Researcher: The target is a bacterial phosphoenolpyruvate--glycerone phosphotransferase, and the binder is a nanobody. Both are numbered sequentially along the chains shown.

Target sequence: MISFVIVSHSQKLAEGVVELASQVKAETCKIVAAAGVNNPENPIGTDAIKIMQAVEEVFSPDGTIIFVDLGSAILSAETALDLLSSTMAKKVKICYAPLVEGTLSAVVAASAGDSMEAVLAEANSAADVKLSMSI
Starting nanobody: QVQLQESGGGLVQPGGSLRLSCAASGSIISDYITGWYRQPPGKQREWVATILRRGGLLYADSVKGRFAISRDNAKNTVYLQMNDLKPEDTAVYYCNALSREENSWGQGTQVTVSS

Predicted starting complex, target first:
Amino acid sequence: MISFVIVSHSQKLAEGVVELASQVKAETCKIVAAAGVNNPENPIGTDAIKIMQAVEEVFSPDGTIIFVDLGSAILSAETALDLLSSTMAKKVKICYAPLVEGTLSAVVAASAGDSMEAVLAEANSAADVKLSMSI
Amino acid sequence: QVQLQESGGGLVQPGGSLRLSCAASGSIISDYITGWYRQPPGKQREWVATILRRGGLLYADSVKGRFAISRDNAKNTVYLQMNDLKPEDTAVYYCNALSREENSWGQGTQVTVSS
């Protein structure tokens, strides 16, 4: 079953997304928050270690998806992939879909037993559906 | 543990170039994610550029197209080529090496860009 890591500059935002997703996911679907830039003197790599540890905690042989909110979170997630073993990194994807809508769509698809490709497609289409409804 | 020594800083006119070096000892630099950071006068340290262990290159928007990070594994050294330097590039430049177990910093090298 696909697992998830939610990355945000805001601890409360990441935890809120996890809370919302937990209301609609299967109990066996693992999701965790990895959040916060705590010290501007630290390299982006300090946040990357938090992300890497979160991925290792919820890692699935079926795949793990990292959701990100902002540009510096993207850099930290890319760095976290580089810190993983090559075997583990091959099973991890970063998803740039909208954090809330993308995560909710993805956890529903993952809970149905969908593949990494199908879960990513659902996450990425979430923005299109929301945008078309707002005409 | 990796020890880092920066060099190559100095005084340069706007539009000029410098190459910073980060020589590593005690460990193999290619086992680390290596980055350059800078601290402008009176400001907090900020990220400049990163070279990943697998060779990926990342840059801050403020330096894209002007700065280039590279690594020479034979010399155990990471470089920052800085072109088209501007007064706002004036800072102490720090090298950082990151692994799962280590987060190491050099002592820094001063770069001053003034007319």

Modeller: The structures and the effects on binding are all computed, not measured: each verdict rests on how favourably a structure prediction model rates the interface.

Researcher: Begin with a double mutant, Arg54Lys in CDR2 and Glu101Asp in CDR3. Both replacements keep the charge. What happens?

Modeller: Predicted affinity stays about level, so the starting nanobody remains the working design. Arg54 forms a salt bridge with the target's Asp82, packs against it, and hydrogen-bonds through its side chain to the backbone of target Asp82 and Leu84. Lys54 keeps the salt bridge and adds a hydrogen bond from its own backbone to Asp82, but the side-chain hydrogen bonds and the packing go. The retained positive charge probably matters most here. At position 101, neither the old nor the new side chain has a steady contact with the target.

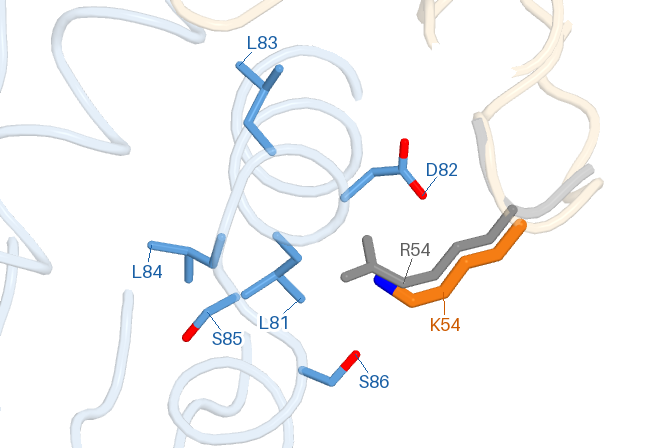
Binder replacement Arg54Lys, with the old side chain in gray, the new one in orange, and target residues Leu81, Asp82, Leu83, Leu84, Ser85 and Ser86 in blue. Only one of the repeated predictions is pictured each time, with dashes for its possible hydrogen bonds; some don't hold up in repeat predictions, and the text doesn't count them.

Researcher: Next is Leu52Ser, also in CDR2, which swaps a nonpolar side chain for a small polar one.

Modeller: Predicted affinity falls sharply, and the working design is unchanged. Leu52 rests against Thr79 and Asp82 of the target. The model doesn't place Ser52 reliably, so its new contacts can't be read. A likely reason for the drop is that serine offers far less nonpolar surface to those two residues.

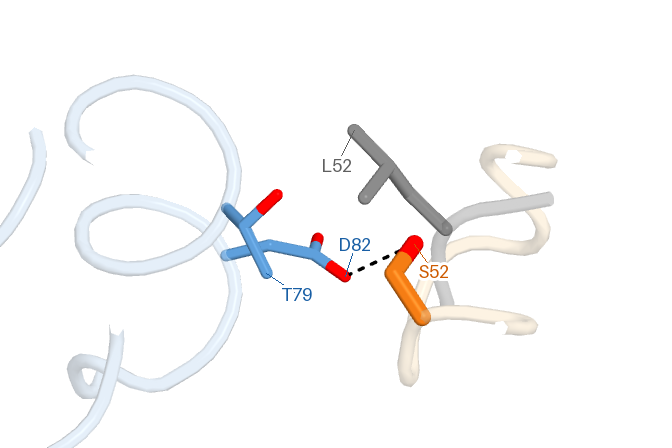
Binder replacement Leu52Ser beside target residues Thr79 and Asp82.

Researcher: What if position 52 stays nonpolar and about the same size, as in Leu52Ile?

Modeller: That mutant is also expected to hurt binding badly, and it isn't carried forward. The leucine's contacts with target Thr79 and Asp82 are the ones at stake again, and the isoleucine has no dependable modelled position. Isoleucine matches leucine in size and greasiness, so neither property accounts for the loss. The side chain's shape may matter, but the contacts don't settle it.

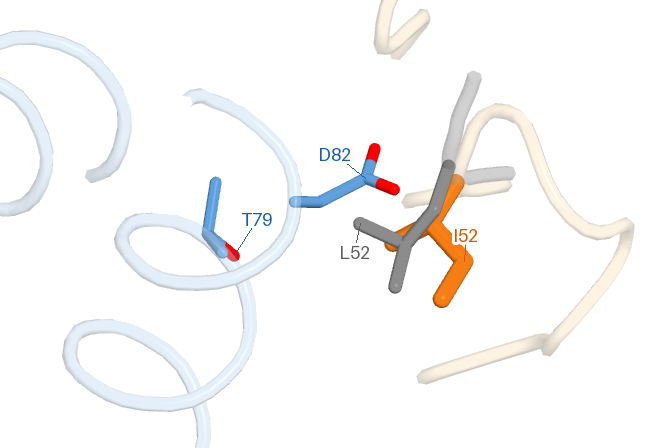
Binder replacement Leu52Ile beside target residues Thr79 and Asp82.

Researcher: Move to CDR3, then. Arg100His trades a long, charged side chain for a shorter ring that is mostly neutral at ordinary pH.

Modeller: Predicted affinity falls, though less steeply than with either replacement at 52, and Arg100 stays. It packs on the target's Met52 and forms a salt bridge with the target's Glu56. His100 isn't placed with confidence. The simplest inference is that histidine is a poorer partner for the negative charge on Glu56.

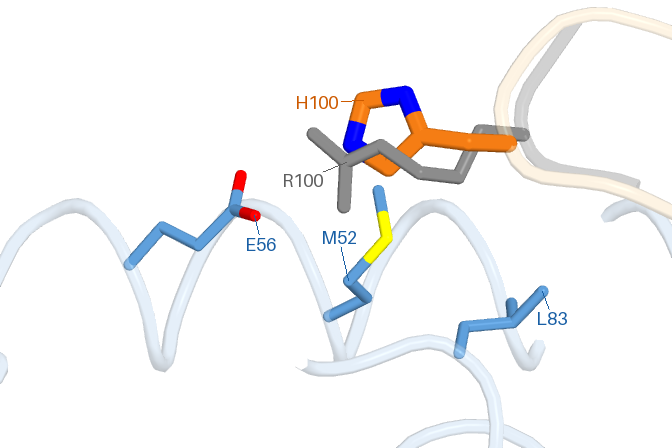
Binder replacement Arg100His beside target residues Met52, Glu56 and Leu83.

Researcher: Back in CDR2, Arg53Gly removes the side chain altogether.

Modeller: This one is expected to weaken binding, so the working design keeps Arg53. That arginine meets target Asp82 in several ways: a salt bridge, packing, a side-chain hydrogen bond to the Asp82 backbone, and a hydrogen bond from the arginine's own backbone. Glycine has no side chain to supply the first three. Whether the backbone bond survives is unclear, because the model is unsure where Gly53 sits.

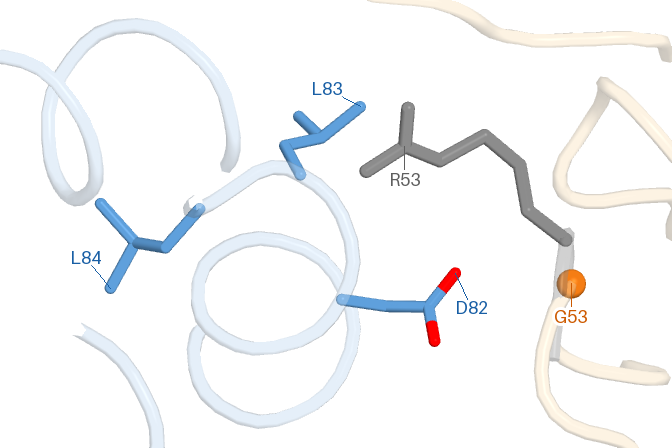
Binder replacement Arg53Gly beside target residues Asp82, Leu83 and Leu84.

Researcher: And Leu58Tyr, at the far end of CDR2? It brings in a larger, aromatic side chain with a polar hydroxyl.

Modeller: There is no real change in predicted affinity, and Leu58 is retained. The leucine packs on the target's Leu75. Tyr58 keeps that contact and reaches Glu78 as well, probably because it is bigger. The additional contact brings no predicted gain.

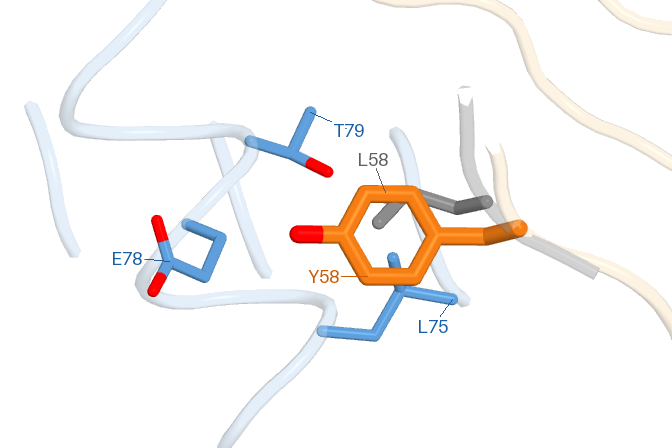
Binder replacement Leu58Tyr beside target residues Leu75, Glu78 and Thr79.

Researcher: Now Asn103Gln in CDR3. The amide group is the same, on a side chain one carbon longer.

Modeller: Predicted affinity rises, and Gln103 joins the working design. The contacts say little about why. Asn103 only grazes the target's Asn42 and Thr46, while Gln103 has equally faint contact with Gly45 and Thr46. The longer side chain may sit a little better, but such slight contacts don't explain the improvement.

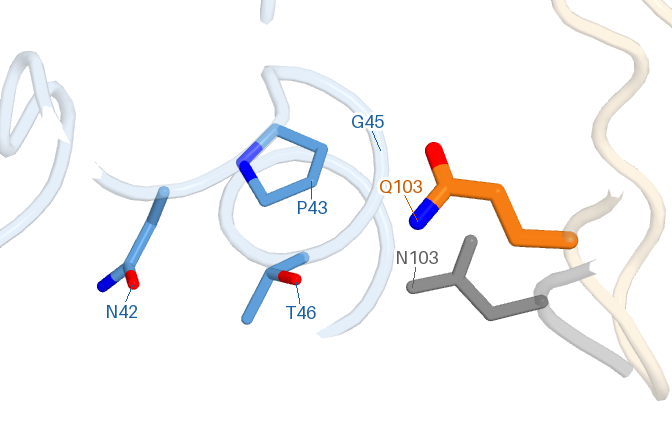
Binder replacement Asn103Gln beside target residues Asn42, Pro43, Gly45 and Thr46.

Researcher: With Gln103 in place, consider a double mutant: Ile33Arg in CDR1 together with Arg53Tyr in CDR2.

Modeller: The pair is expected to hurt a great deal, and neither replacement is kept. Ile33 packs on target Thr79, Asp82 and Leu83, and Arg53 still has its salt bridge and hydrogen bonds with Asp82. Neither new side chain has a trustworthy position. Tyrosine lacks the positive charge that pairs with Asp82, and arginine puts a charge where a nonpolar side chain was packing. Either could contribute, and the result can't divide the blame.

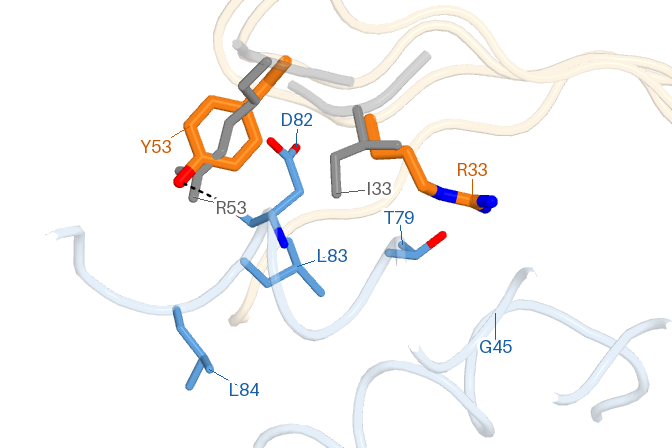
Binder replacements Arg53Tyr and Ile33Arg beside target residues Gly45, Thr79, Asp82, Leu83 and Leu84.

Researcher: Another pair: Ile33His in CDR1 with Arg100Leu in CDR3.

Modeller: Predicted affinity drops heavily again, leaving the working design as it is. The isoleucine's packing on target Thr79, Asp82 and Leu83 is at risk, as is the salt bridge from Arg100 to target Glu56. In the current model Arg100 also packs on the target's Met52 and Leu83. Leucine can't form a salt bridge, which probably costs something, but the share due to His33 is unknown. Both new side chains are poorly resolved in the prediction.

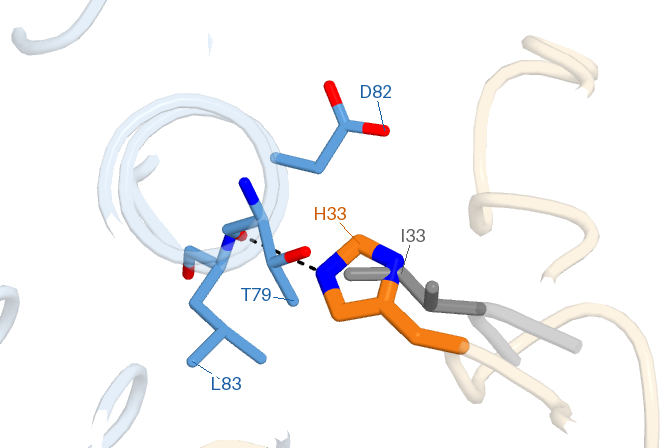
Binder replacement Ile33His beside target residues Thr79, Asp82 and Leu83.

Researcher: Return to position 58 with Leu58Met, which is nonpolar but more flexible.

Modeller: The computed effect is negligible, so Leu58 stays for now. Met58 packs on target Leu75 just as the leucine does, which fits one nonpolar side chain standing in for another. Elsewhere, the binder's Leu98 picks up a contact with target Leu83, without any clear predicted benefit.

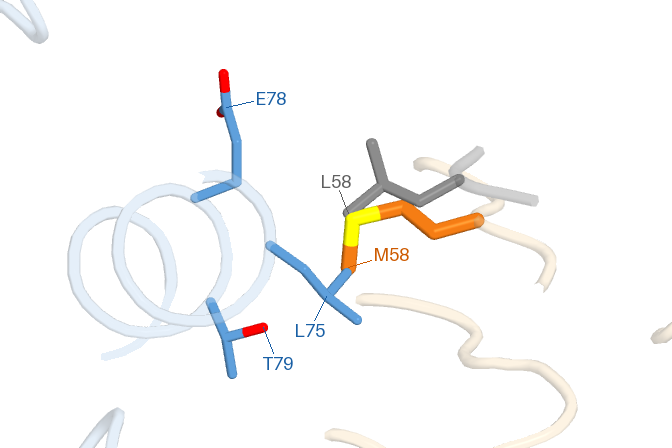
Binder replacement Leu58Met beside target residues Leu75, Glu78 and Thr79.

Researcher: What about changing two neighbours in CDR2 at once, Leu52Arg and Arg53Asn? The positive charge in effect moves over by one residue.

Modeller: A large loss is predicted, and both replacements are dropped. In the working design Leu52 packs on target Asp82, and Arg53 holds the same aspartate by salt bridge and hydrogen bonds. Asparagine is neutral, so it can't replace that salt bridge. An arginine at 52 might in principle do so, but neither new residue is confidently placed, and the two effects can't be separated.

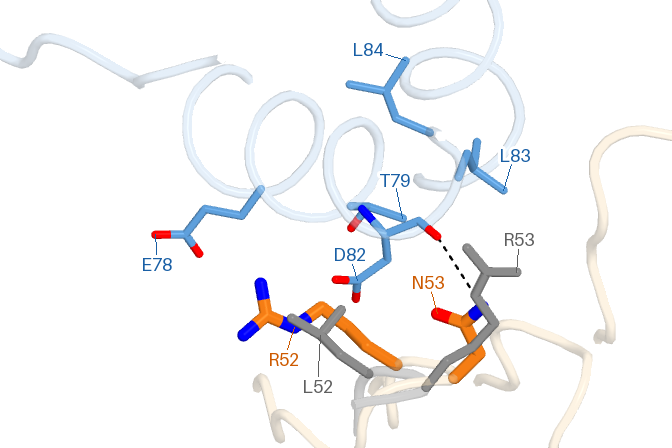
Binder replacements Arg53Asn and Leu52Arg beside target residues Glu78, Thr79, Asp82, Leu83 and Leu84.

Researcher: Leu52Tyr with Arg54Leu is a different CDR2 pair: an aromatic ring comes in at 52 and a charge goes out at 54.

Modeller: Predicted affinity falls, and the working design stands. Tyr52 packs on target Thr79 and Asp82, where Leu52 currently touches only Asp82. Leu54, however, has no lasting contact, whereas Arg54 forms a salt bridge with Asp82. The binder's Arg100 also gains a side-chain hydrogen bond to the backbone of target Leu83. Losing the charge at 54 may outweigh these additions, though the pair doesn't show how Tyr52 would do alone.

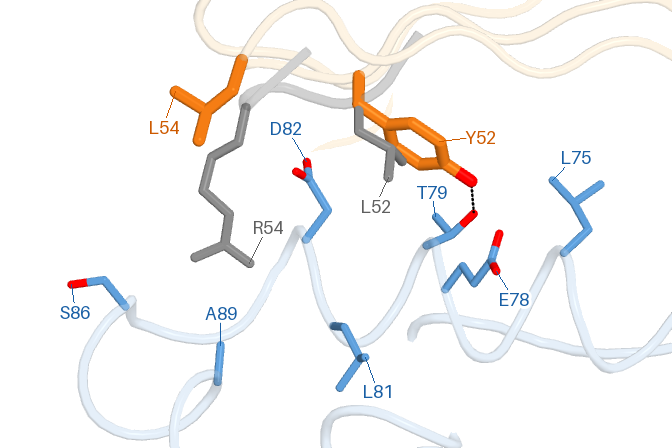
Binder replacements Arg54Leu and Leu52Tyr beside target residues Leu75, Glu78, Thr79, Leu81, Asp82, Ser86 and Ala89.

Researcher: Then take position 53 by itself: Arg53Phe, a large aromatic side chain with no charge.

Modeller: It is expected to hurt, and Arg53 remains. Here the new contacts are readable. Phe53 keeps the hydrogen bond from its backbone to target Asp82, still packs on Asp82, and adds packing on Leu83. The salt bridge and the side-chain hydrogen bond to the Asp82 backbone are gone. The ring's packing apparently doesn't make up for the lost charge.

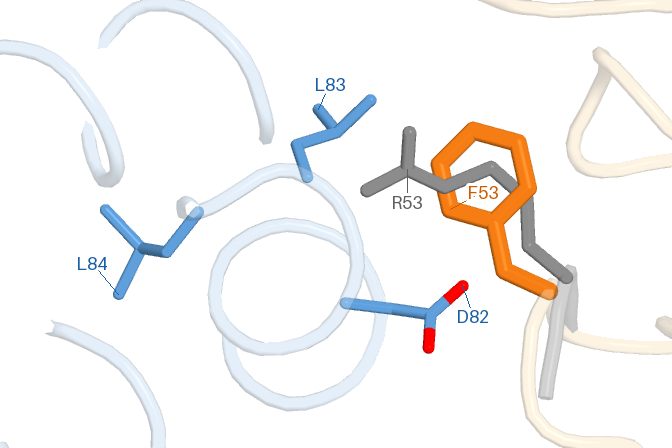
Binder replacement Arg53Phe beside target residues Asp82, Leu83 and Leu84.

Researcher: Suppose the same Arg53Phe is combined with Leu98Gln in CDR3, a nonpolar-to-polar change.

Modeller: Predicted affinity falls much further than with Arg53Phe alone. The working design is untouched. Leu98 packs on the target's Gly45, and a polar glutamine probably suits that contact less well. The steeper drop suggests that Gln98 adds harm of its own, at least alongside Phe53. Neither side chain is positioned reliably in this mutant, so the contacts can't confirm it.

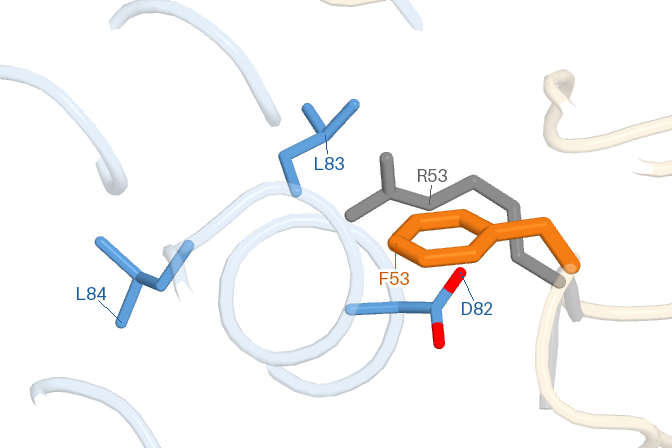
Binder replacement Arg53Phe from the double mutant, laid onto the earlier design's pose beside target residues Asp82, Leu83 and Leu84.

Researcher: Position 52 once more, with Leu52Phe as the only change.

Modeller: This replacement is expected to help, and Phe52 enters the working design. Leu52 packs on target Asp82 alone, while Phe52 packs on Glu78, Thr79 and Asp82. The larger aromatic surface is a plausible reason. There are shifts elsewhere too: the binder's Gln103 side chain hydrogen-bonds to the backbone of target Ile44, and Trp105 packs on that residue, while Leu98 loses its contact with Gly45.

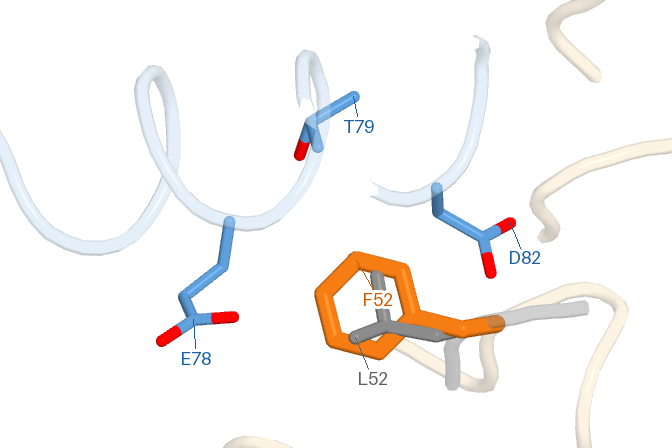
Binder replacement Leu52Phe beside target residues Glu78, Thr79 and Asp82.

Researcher: Building on Phe52, try Ile33Val in CDR1 together with Leu58Met in CDR2. Both positions stay nonpolar.

Modeller: Predicted affinity rises, and both replacements are carried forward. Val33 packs on target Thr79, Asp82 and Leu83, exactly as Ile33 does. Met58 keeps Leu75 and adds Glu78. Nearby, Arg53 gains packing on Leu83 and side-chain hydrogen bonds to the backbone of Leu83 and Leu84, while Arg100 gives up its contact with Leu83. Those new Arg53 contacts may underlie the gain. Leu58Met made no difference alone in an earlier background, but that doesn't prove valine deserves the credit.

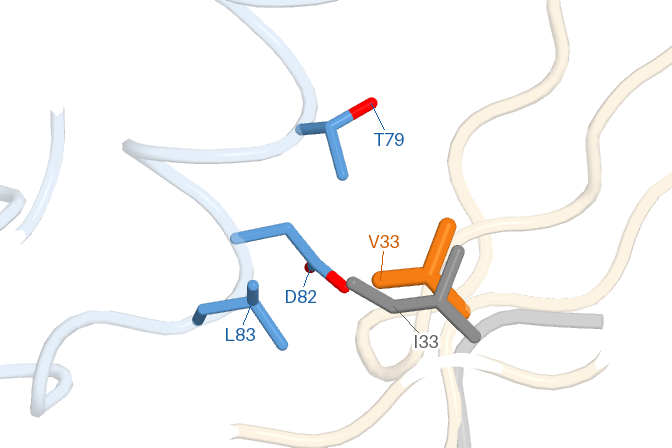
Binder replacement Ile33Val beside target residues Thr79, Asp82 and Leu83.

Researcher: Does position 33 accept a polar ring, as in Val33His?

Modeller: The prediction is a loss of affinity, so Val33 stays. His33 gains a hydrogen bond to target Thr79 and still packs on Thr79 and Asp82, but it no longer packs on Leu83. Around it, Phe52 loses Thr79, and Arg53 loses both its salt bridge with Asp82 and its hydrogen bond to the Leu83 backbone. A polar ring is probably a poorer match for this partly nonpolar patch, and one new hydrogen bond doesn't offset the losses.

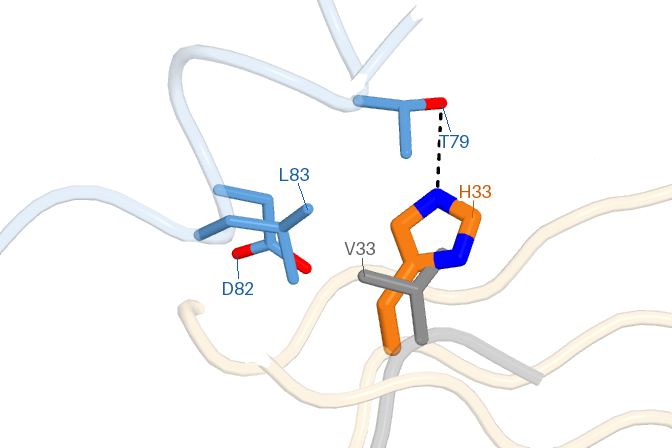
Binder replacement Val33His beside target residues Thr79, Asp82 and Leu83.

Researcher: And Leu98Trp in CDR3, which keeps the position nonpolar but makes it much larger?

Modeller: Predicted affinity falls steeply, and Leu98 is kept. Leu98 packs on target Gly45 and Leu83. Trp98 touches both and adds Ile49, so the contacts alone would suggest an improvement. They don't explain the loss. Excess bulk is one possibility, but nothing in the contacts shows it directly.

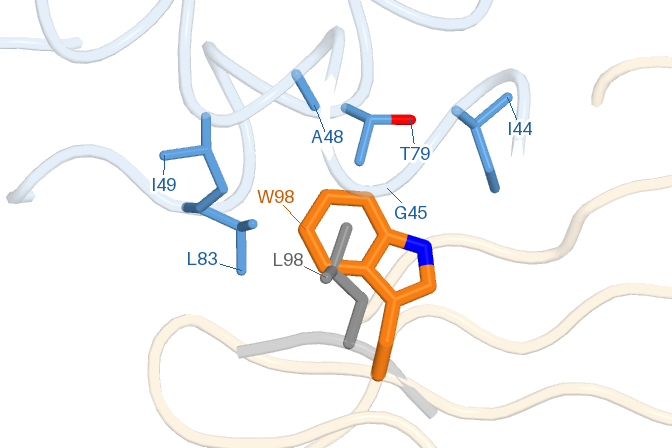
Binder replacement Leu98Trp beside target residues Ile44, Gly45, Ala48, Ile49, Thr79 and Leu83.

Researcher: Which design stands as the overall best, and how does it compare with the start?

Modeller: It is the working design that carries Ile33Val, Leu52Phe, Leu58Met and Asn103Gln. Its predicted affinity is far better than that of the starting nanobody, although confidence in the modelled interface is only moderate.

Final nanobody: QVQLQESGGGLVQPGGSLRLSCAASGSIISDYVTGWYRQPPGKQREWVATIFRRGGLMYADSVKGRFAISRDNAKNTVYLQMNDLKPEDTAVYYCNALSREEQSWGQGTQVTVSS

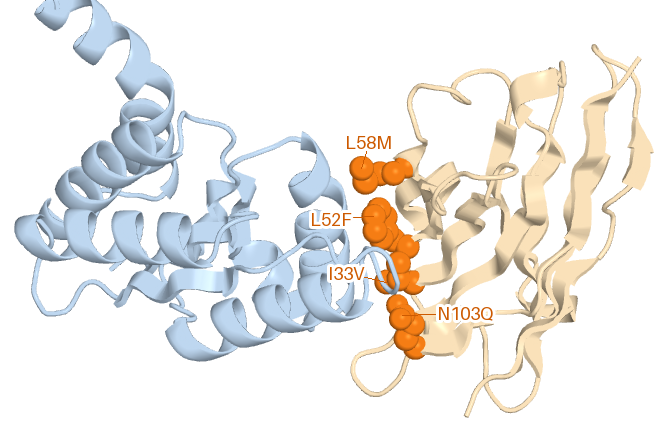
The whole final complex, with the target in pale blue, the binder in pale orange, and the side chains that differ from the start as orange spheres.

Researcher: What does this target want from a binder?

Modeller: The predictions favor positive charge opposite the target's acidic residues. Arg53 is the clearest case: glycine and phenylalanine each weaken predicted binding alone, and tyrosine and asparagine fail in pairs. At 54, lysine is tolerated alongside Glu101Asp, while leucine appears only in a losing pair, so the need for charge there is likely but less certain. Arg100, facing Glu56 and Met52, is preferred over histidine, and leucine fares badly in combination.

Between those charges, the target favors well-matched nonpolar side chains. Position 52 does best with phenylalanine against Glu78, Thr79 and Asp82; serine and isoleucine are both poor, and tyrosine and arginine remain untested alone. Position 33 suits valine or isoleucine against Thr79, Asp82 and Leu83, and histidine is worse. Leucine is the best choice seen at 98, near Gly45 and Leu83: tryptophan is much worse, and glutamine looks unfavorable in a pair. Position 58, over Leu75, is forgiving, since leucine, methionine and tyrosine score about alike as single changes. Glutamine at 103 is favored for reasons the contacts don't reveal.

The things to avoid are giving up the charges that face Asp82 and Glu56, putting polar groups into the nonpolar patch at 33, and assuming that more contacts mean tighter binding. Tyr58 and Trp98 both add contacts, and neither is predicted to help.